The surface covered by this 67-residue minibinder comprises an arginine-rich strand, the start of a helix and neighboring aromatic loops of the bacterial beta-hydroxyacyl-(acyl-carrier-protein) dehydratase FabA/FabZ. Nothing here is measured in the laboratory: the structures are predicted, and each effect is judged by the prediction model's interface score.

Target sequence: MRPQPRPEAPVEGFFRFDPEAPLYREHFPGNPVVPGTLIIHAFLELLEPTGPWQPRRFRFLRFVPPGEYRYTVEPVEPGCVRCCLWRDGTAAVRGECVR

Starting binder sequence: NPPKRKIMEVEVEMADKKGKMHEAVLQFYIDTNGKRSVHVKPPSRETLELAIMIMGLGDVPVTHEFV

Predicted structure:
């Protein structure tokens, strides 16, 4: 929960996962996939100014090739936000962060 | 073995190529030399392979322990 009164407005923006990053040579040749740890880290970095936050539960529903993807972060209750990474209009990753 | 501490724990659900969901708890550790490791629980063939493929744990020692 941010130290502000409820409810907070949803936050949205874009994450960019650089297709030229060296990690994709090994993850995986011919089939680059953004690691889920990088996606969680991106959300934690985004949330850091109001932190500390901890990831609670993350669902990795679709592979995420490198590229640019819309994210949303919305409050669901005090101290809990829902994080989604969107691919082609559907959630590729959905999770929660708590403090 | 150098002492290690747990720095994060996260429950994950990972879809395989056929869309079947596999659940695991990932426990992240760092030792006094700064070396990272992760425990994947339960440590099945499927959860270990998906942890490497989806979570990007191939560059971190992935071990399994029963706790």
């Amino acid at each position: 929960m941010r130290p502000q009164p409820r409810p907070e407005a949803p936050v949205e923006g874009f994450f960019r996962f650089d297709p030229e990053a060296p990690l994709y040579r090994e993850h995986f040749p011919g089939n680059p996939v953004v690691p889920g740890t990088l996606i969680i880290h991106a959300f934690l970095e985004l949330l850091e100014p109001t932190g500390p936050w901890q990831p609670r539960r993350f669902r990795f529903l679709r592979f995420v090739p490198p590229g640019e993807y819309r994210y949303t972060v919305e409050p669901v209750e005090p101290g809990c936000v829902r994080c989604c990474l969107w691919r082609d209009g559907t959630a590729a990753v959905r999770g929660e962060c708590v403090r | 073995n150098p002492p290690k501490r747990k720095i994060m724990e996260v429950e994950v659900e990972m879809a395989d190529k056929k869309g079947k969901m596999h659940e695991a708890v990932l426990q992240f550790y760092i030792d006094t030399n700064g070396k990272r490791s992760v425990h994947v629980k339960p440590p099945s063939r499927e959860t270990l392979e998906l942890a490497i493929m989806i979570m990007g744990l191939g560059d971190v020692p992935v071990t399994h322990e029963f706790v």

The binder's first strand pairs with the target strand through backbone hydrogen bonds from E11, E13 and A15 to target R56, F58 and F60. Binder helix residues M53, I54 and M55 lie against a patch formed by target H27, F28, G36, T37, F60 and F63. Each candidate is made from, and compared with, the best design so far, called the parent. All mutations are in the binder.

Candidate 1, V10→Y with M55→N, is expected to be a much weaker binder. In the parent, strand residue V10 rests on target P55, while M55 lies against target G36, T37 and F60. The candidate cannot be placed reliably. Crowding by tyrosine or loss of methionine's nonpolar reach could be responsible.

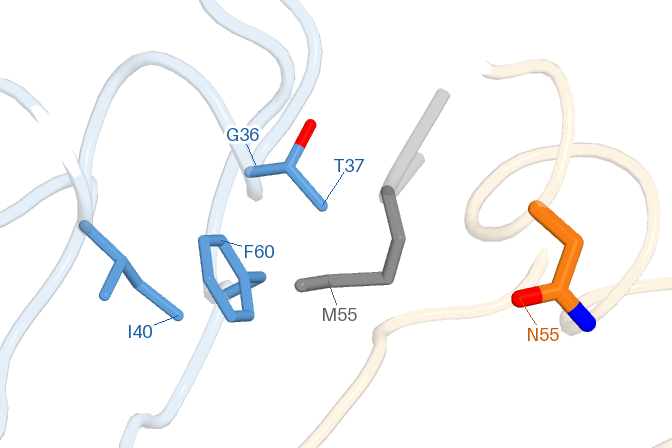
M55→N beside target G36, T37, I40 and F60, with the old side chain gray, the new one orange and target residues blue. In every panel, a dashed line is a polar contact in that particular model; the text counts only contacts that most of the models share.

Candidate 2 combines V10→I and E13→K and is far inferior by the score. The parent's E13 forms salt bridges with target R57 and R59. No dependable arrangement emerges for the candidate, but lysine beside those arginines seems a likelier cause than the conservative change next to target P55.

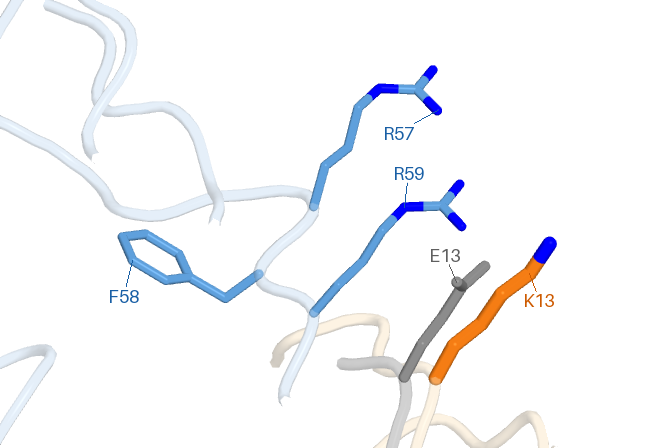
E13→K with target R57, F58 and R59.

Candidate 3, I54→Y with M55→Y, is expected to be a weaker binder. Y54 retains isoleucine's contacts with target F60 and F63, reaches R62 and hydrogen-bonds to the F60 backbone. Y55 covers the same residues as methionine but loses the backbone hydrogen bonds to target T37. Adjacent bulky rings may keep the helix end from seating properly.

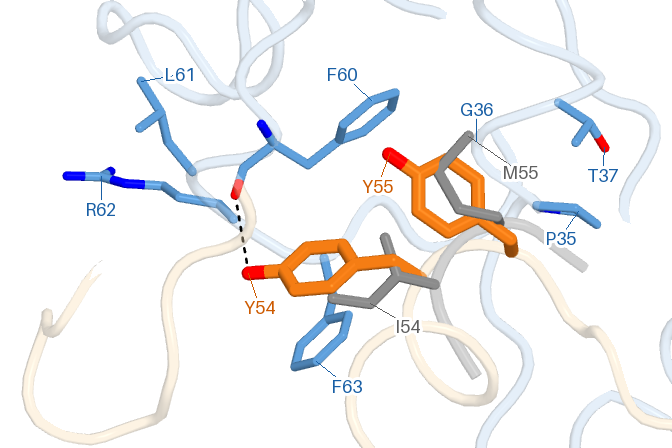
I54→Y and M55→Y with target G36, T37, F60, R62 and F63.

Candidate 4 carries E13→G and F28→L and is comparable to the parent by the score. Glycine gives up the salt bridges but preserves backbone pairing with target F58 and F60. In the binder's second strand, L28 loses phenylalanine's contact with target T37, and E23 switches from target R57 to R59, perhaps compensating for the missing acid. Neither replaced side chain appears essential.

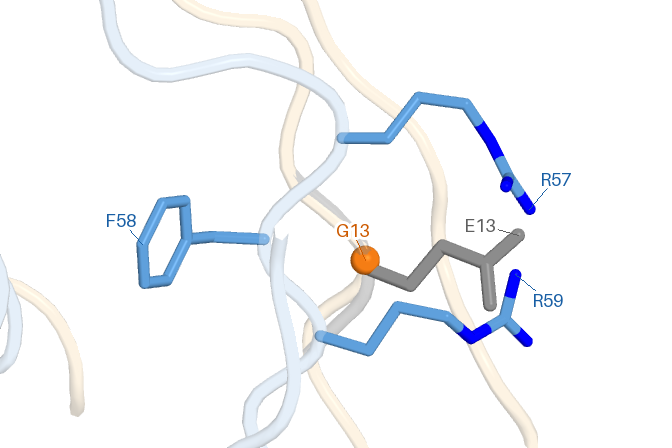
E13→G beside target R57, F58 and R59.

With E13→R alone, candidate 5 is expected to be a far weaker binder. A positive side chain replaces the acid that bridged target R57 and R59, and the model finds no convincing placement. Since glycine is tolerated here, repulsion probably matters more than the lost salt bridges.

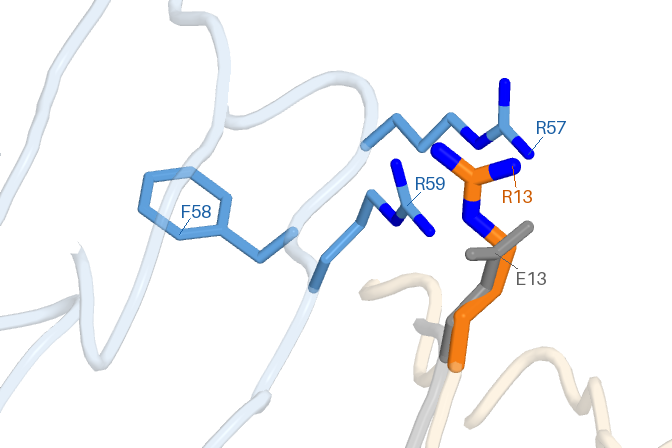
E13→R with target R57, F58 and R59.

Candidate 6, A15→S, is essentially unchanged by the score. Like alanine, serine contacts target L61 and makes a backbone hydrogen bond with target F60. This strand position apparently accommodates a small hydroxyl group without benefiting from it, and alanine is retained.

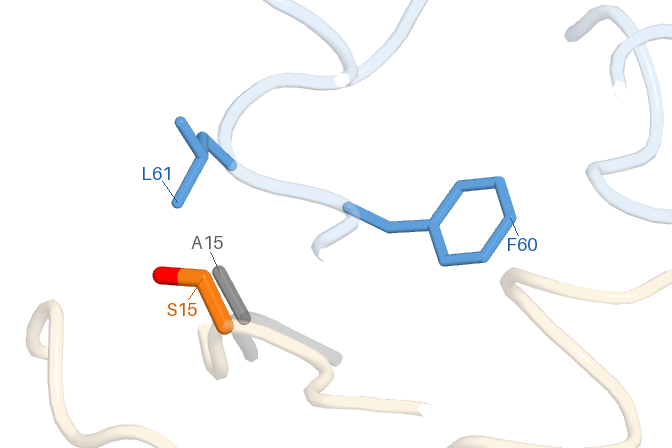
A15→S beside target F60 and L61.

Candidate 7 pairs M53→Y with G56→S and is inferior by the score. Y53 still meets target F28 and F63 and adds V33, but lacks methionine's backbone hydrogen bond to target H27. Loop residue 56, formerly just grazing target H27 and P35, now bonds through its backbone to T37. Binder I54 also loses target F63, suggesting that the larger residues disturb the helix's fit.

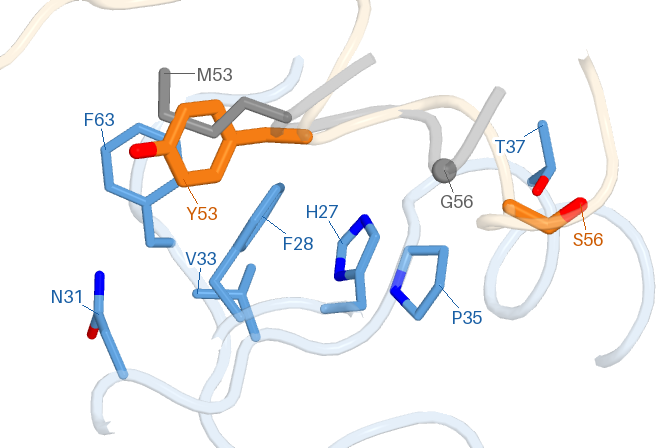
M53→Y and G56→S with target H27, F28, V33, T37 and F63.

Candidate 8, E13→Q, is expected to bind about as well as the parent. Glutamine maintains the strand pairing and lies along target R59, with a hydrogen bond to it in place of the salt bridges. A neutral residue again appears sufficient here. The starting design remains the parent.

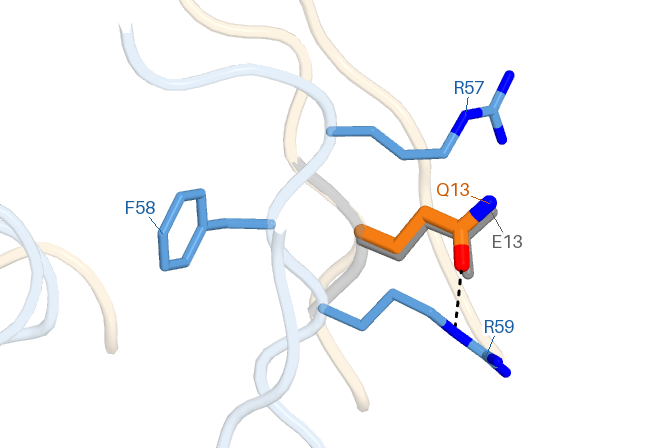
E13→Q with target R57, F58 and R59.

Candidate 9, D59→N, is expected to be a stronger binder. The parent's loop aspartate sits near target E26, another negative charge, whereas the similarly sized asparagine makes no persistent target contact. The gain most plausibly comes from relieving repulsion. D59→N is carried forward; in this new parent, binder E11 forms a salt bridge with target R57, and binder E13 with target R59.

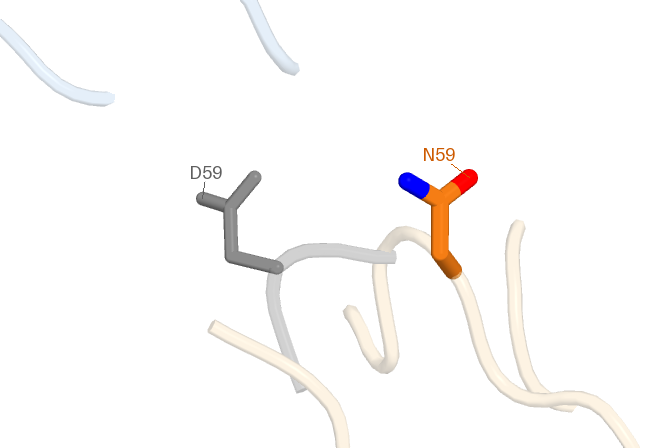
D59→N, with no target residue near enough to be drawn.

Candidate 10, M55→Q, is far inferior by the score. Glutamine keeps a backbone hydrogen bond to target T37 but loses methionine's packing against target G36, T37 and F60. The binder shifts, and its I54 leaves target F63. Because the side chains are similar in length, this single mutation suggests that the site needs methionine's nonpolar character.

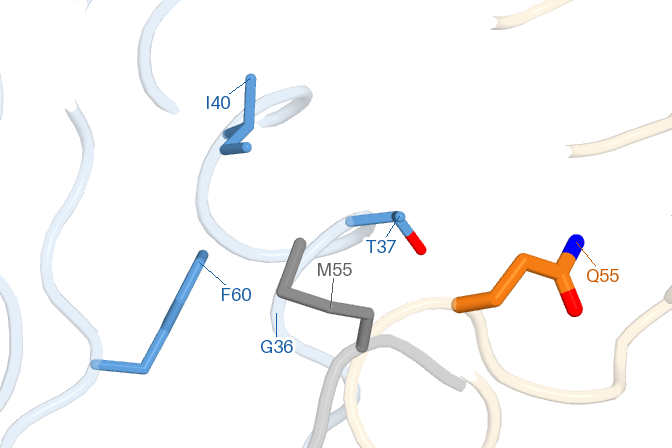
M55→Q among target G36, T37, I40 and F60.

Candidate 11, I52→Y with G56→M, is expected to be a weaker binder. Both original residues only skim the target. Y52 now rests against target F28, while M56 contacts target H27 and bonds through its backbone to T37. However, the binder moves, breaking the backbone pairing of M55 with target T37 and the salt bridge of E11 with target R57. The added contacts seem to displace more useful ones.

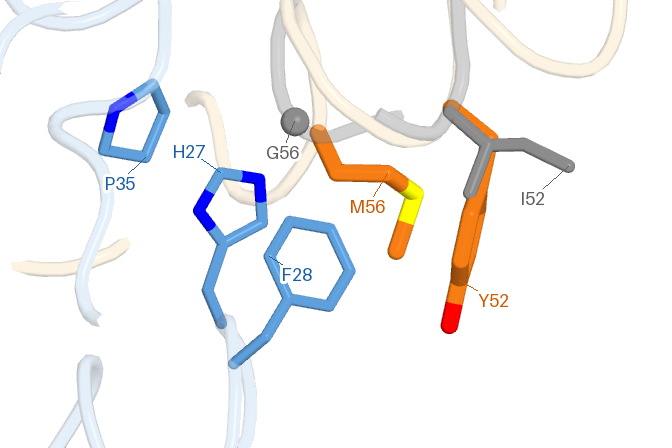
I52→Y and G56→M with target H27, F28 and P35.

Candidate 12 introduces E9→M and E13→R and is far inferior by the score. In the parent, E9 has only marginal contact with target P55, while E13 pairs with target R59. The candidate's position is unresolved, as with E13→R alone, so the charge reversal is probably enough to explain the outcome.

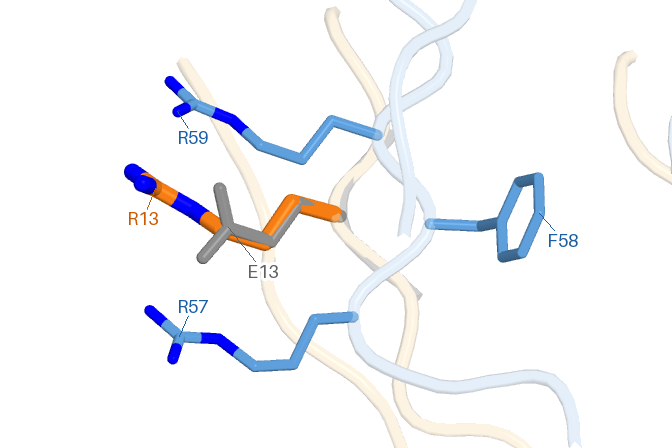
E13→R beside target R57, F58 and R59.

With I52→T and M55→D, candidate 13 is expected to be a much weaker binder. The binder is displaced, and T52 gains a backbone hydrogen bond to target H27. D55 touches and hydrogen-bonds to target T37 but no longer covers G36 or F60. A short, charged side chain is likely a poor substitute for methionine, since it fills less space and is costly to remove from water.

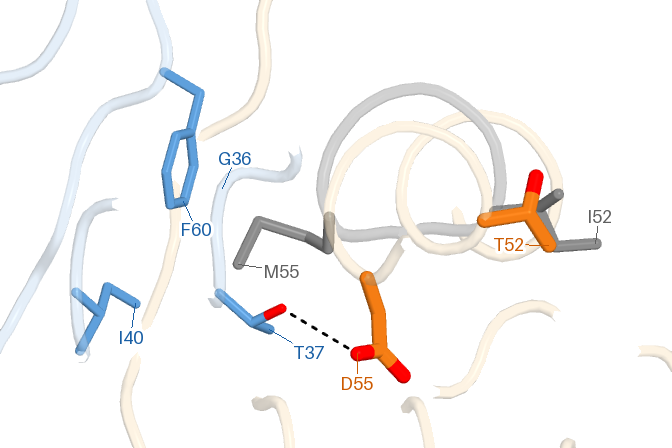
M55→D and I52→T with target G36, T37, I40 and F60.

Candidate 14, E13→D with G56→M, is far inferior by the score. Aspartate preserves glutamate's strand pairing and salt bridge to target R59. M56 reaches target T37 and L38, but the binder slides: M55 loses target G36 and its backbone pairing with T37, and I54 loses target F63. The resemblance to candidate 11 points toward G56→M, although that mutation is not tested alone.

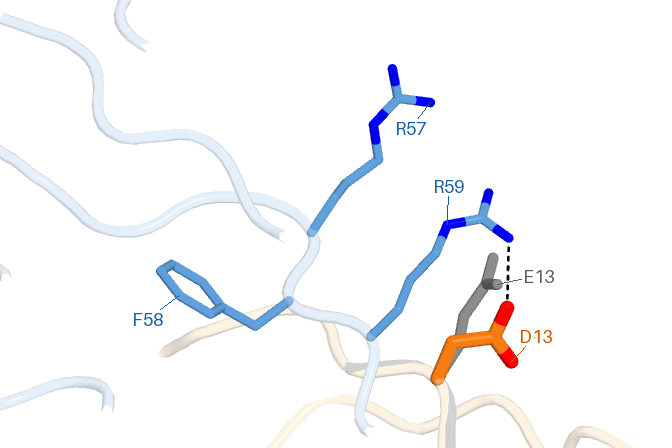
E13→D with target R57, F58 and R59.

Candidate 15, V12→Y with I54→F, is expected to be a far weaker binder. Strand residue 12 extends its contacts from target F60 to I40 and F58 as well, and F54 keeps isoleucine's partners. Meanwhile, binder E11 loses target R57, and M55 loses its backbone pairing with target T37. Both new rings press on target F60, which may overfill the space between the binder's strand and helix.

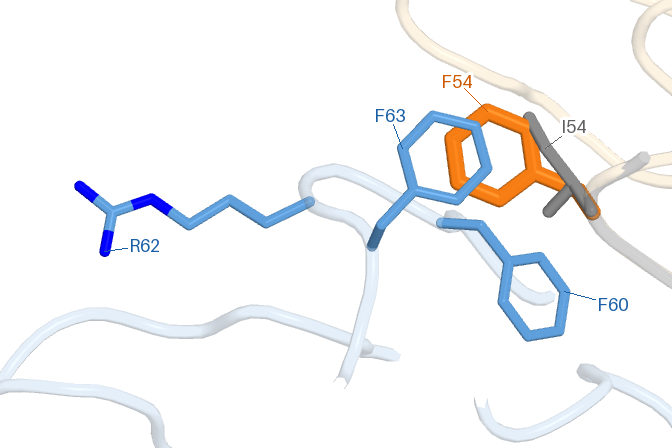
I54→F beside target F60, R62 and F63.

Candidate 16 combines E13→D and I54→F and is expected to be a much stronger binder. D13 still bridges to target R59, and F54 still bonds to the target G36 backbone and lies against F60 and F63. These unchanged contacts do not explain the gain, and neither mutation can be credited alone. The result does suggest that G56→M and V12→Y were the liabilities in the preceding combinations. Both E13→D and I54→F enter the parent.

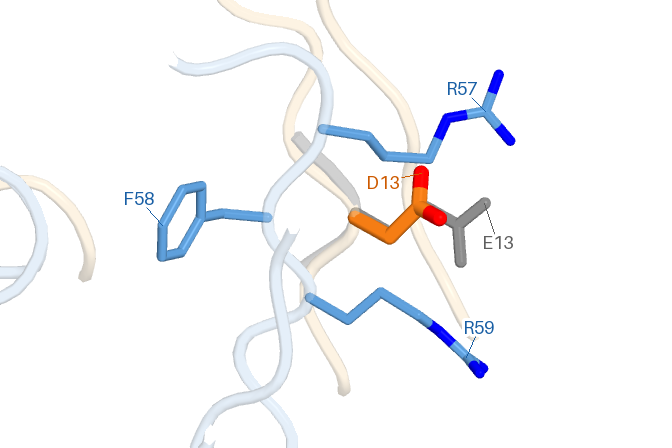
E13→D beside target R57, F58 and R59.

Candidate 17, M53→E, is level with the parent by the score. Glutamate reproduces methionine's backbone hydrogen bond to target H27 and its packing against target F28 and F63. Its methylene groups may supply the contact while the charge stays exposed to water. The mutation is not retained.

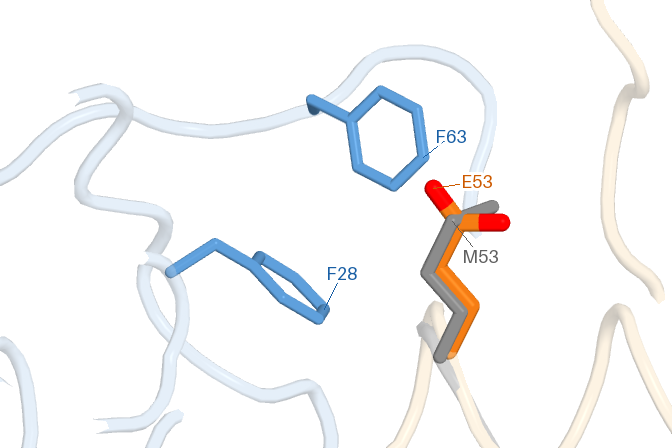
M53→E with target F28 and F63.

Candidate 18, E23→K with F54→V, is superior by the score. Valine keeps the backbone bond to target G36 and contact with F60 but gives up F63. Second-strand residue 23, without a stable partner in the parent, now puts a positive charge near target R57, and binder V10 gains contact with that arginine. The contacts offer little explanation, although a smaller residue at 54 might ease packing. Both mutations are carried forward, their separate effects unknown.

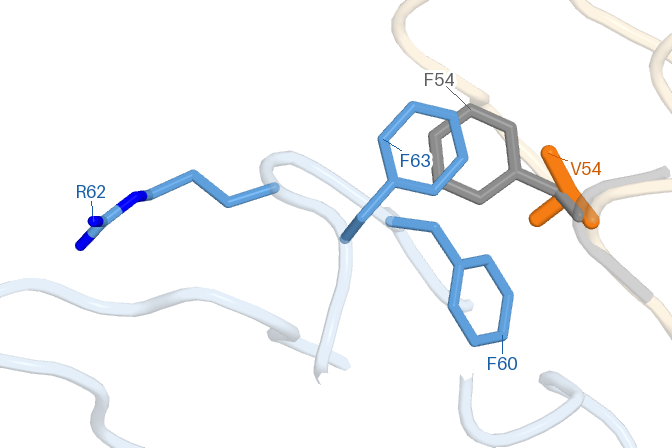
F54→V with target F60, R62 and F63.

Candidate 19, E11→D, is expected to be a binder of similar strength. The shorter acid keeps the backbone bonds to target R56 and F58 and still touches R57, but loses the salt bridge. Binder V10 gains contact with target I40. The salt bridge appears dispensable, and the parent is unchanged.

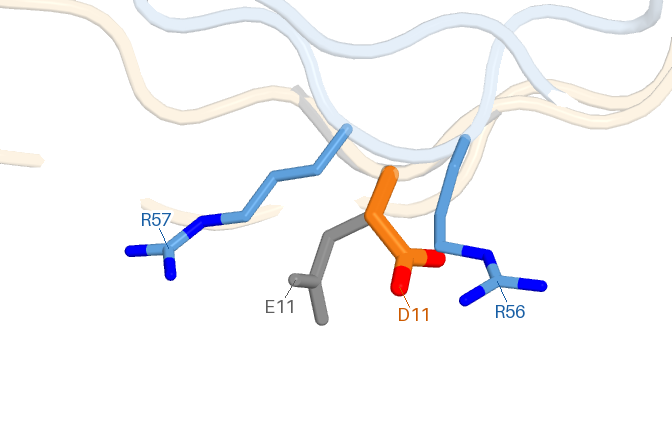
E11→D beside target R56 and R57.

The best design overall is candidate 18, which differs from the start by E13→D, E23→K, I54→V and D59→N and is expected to be a much stronger binder.

Final binder sequence: NPPKRKIMEVEVDMADKKGKMHKAVLQFYIDTNGKRSVHVKPPSRETLELAIMVMGLGNVPVTHEFV

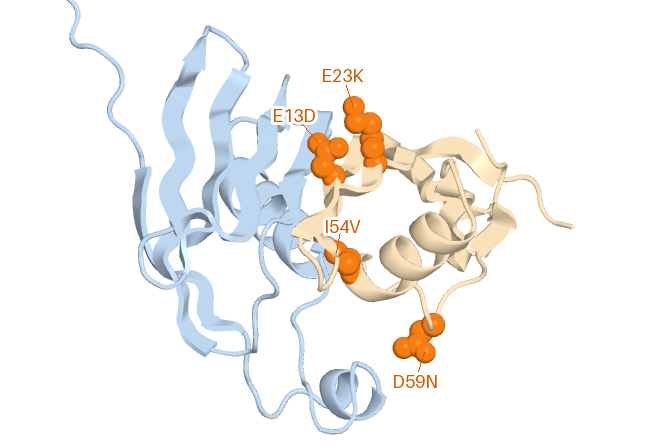
The final complex, with the target pale blue, the binder pale orange and side chains that differ from the start as orange spheres.

The predictions favor a binder that pairs its backbone with the target strand through positions 11, 13 and 15. Position 13, facing target R57 and R59, accepts acidic or neutral residues, with aspartate in the best design; lysine and arginine are best avoided. That restriction is local, since the best design has K23 near target R57. Valine is retained at binder positions 10 and 12, where tyrosine appears only in unfavorable pairs.

At the helix end, the predictions favor methionine at binder position 55, covering target G36, T37 and F60 with its backbone bonded to T37. Position 54 suits a nonpolar residue against target F60, while 53 accepts methionine or glutamate against target F28 and F63. Glycine is the safest choice at 56, and neutral asparagine is preferred to aspartate at 59, near target E26. Larger side chains that add contacts while disturbing the backbone hydrogen bonds at this helix end are disfavored.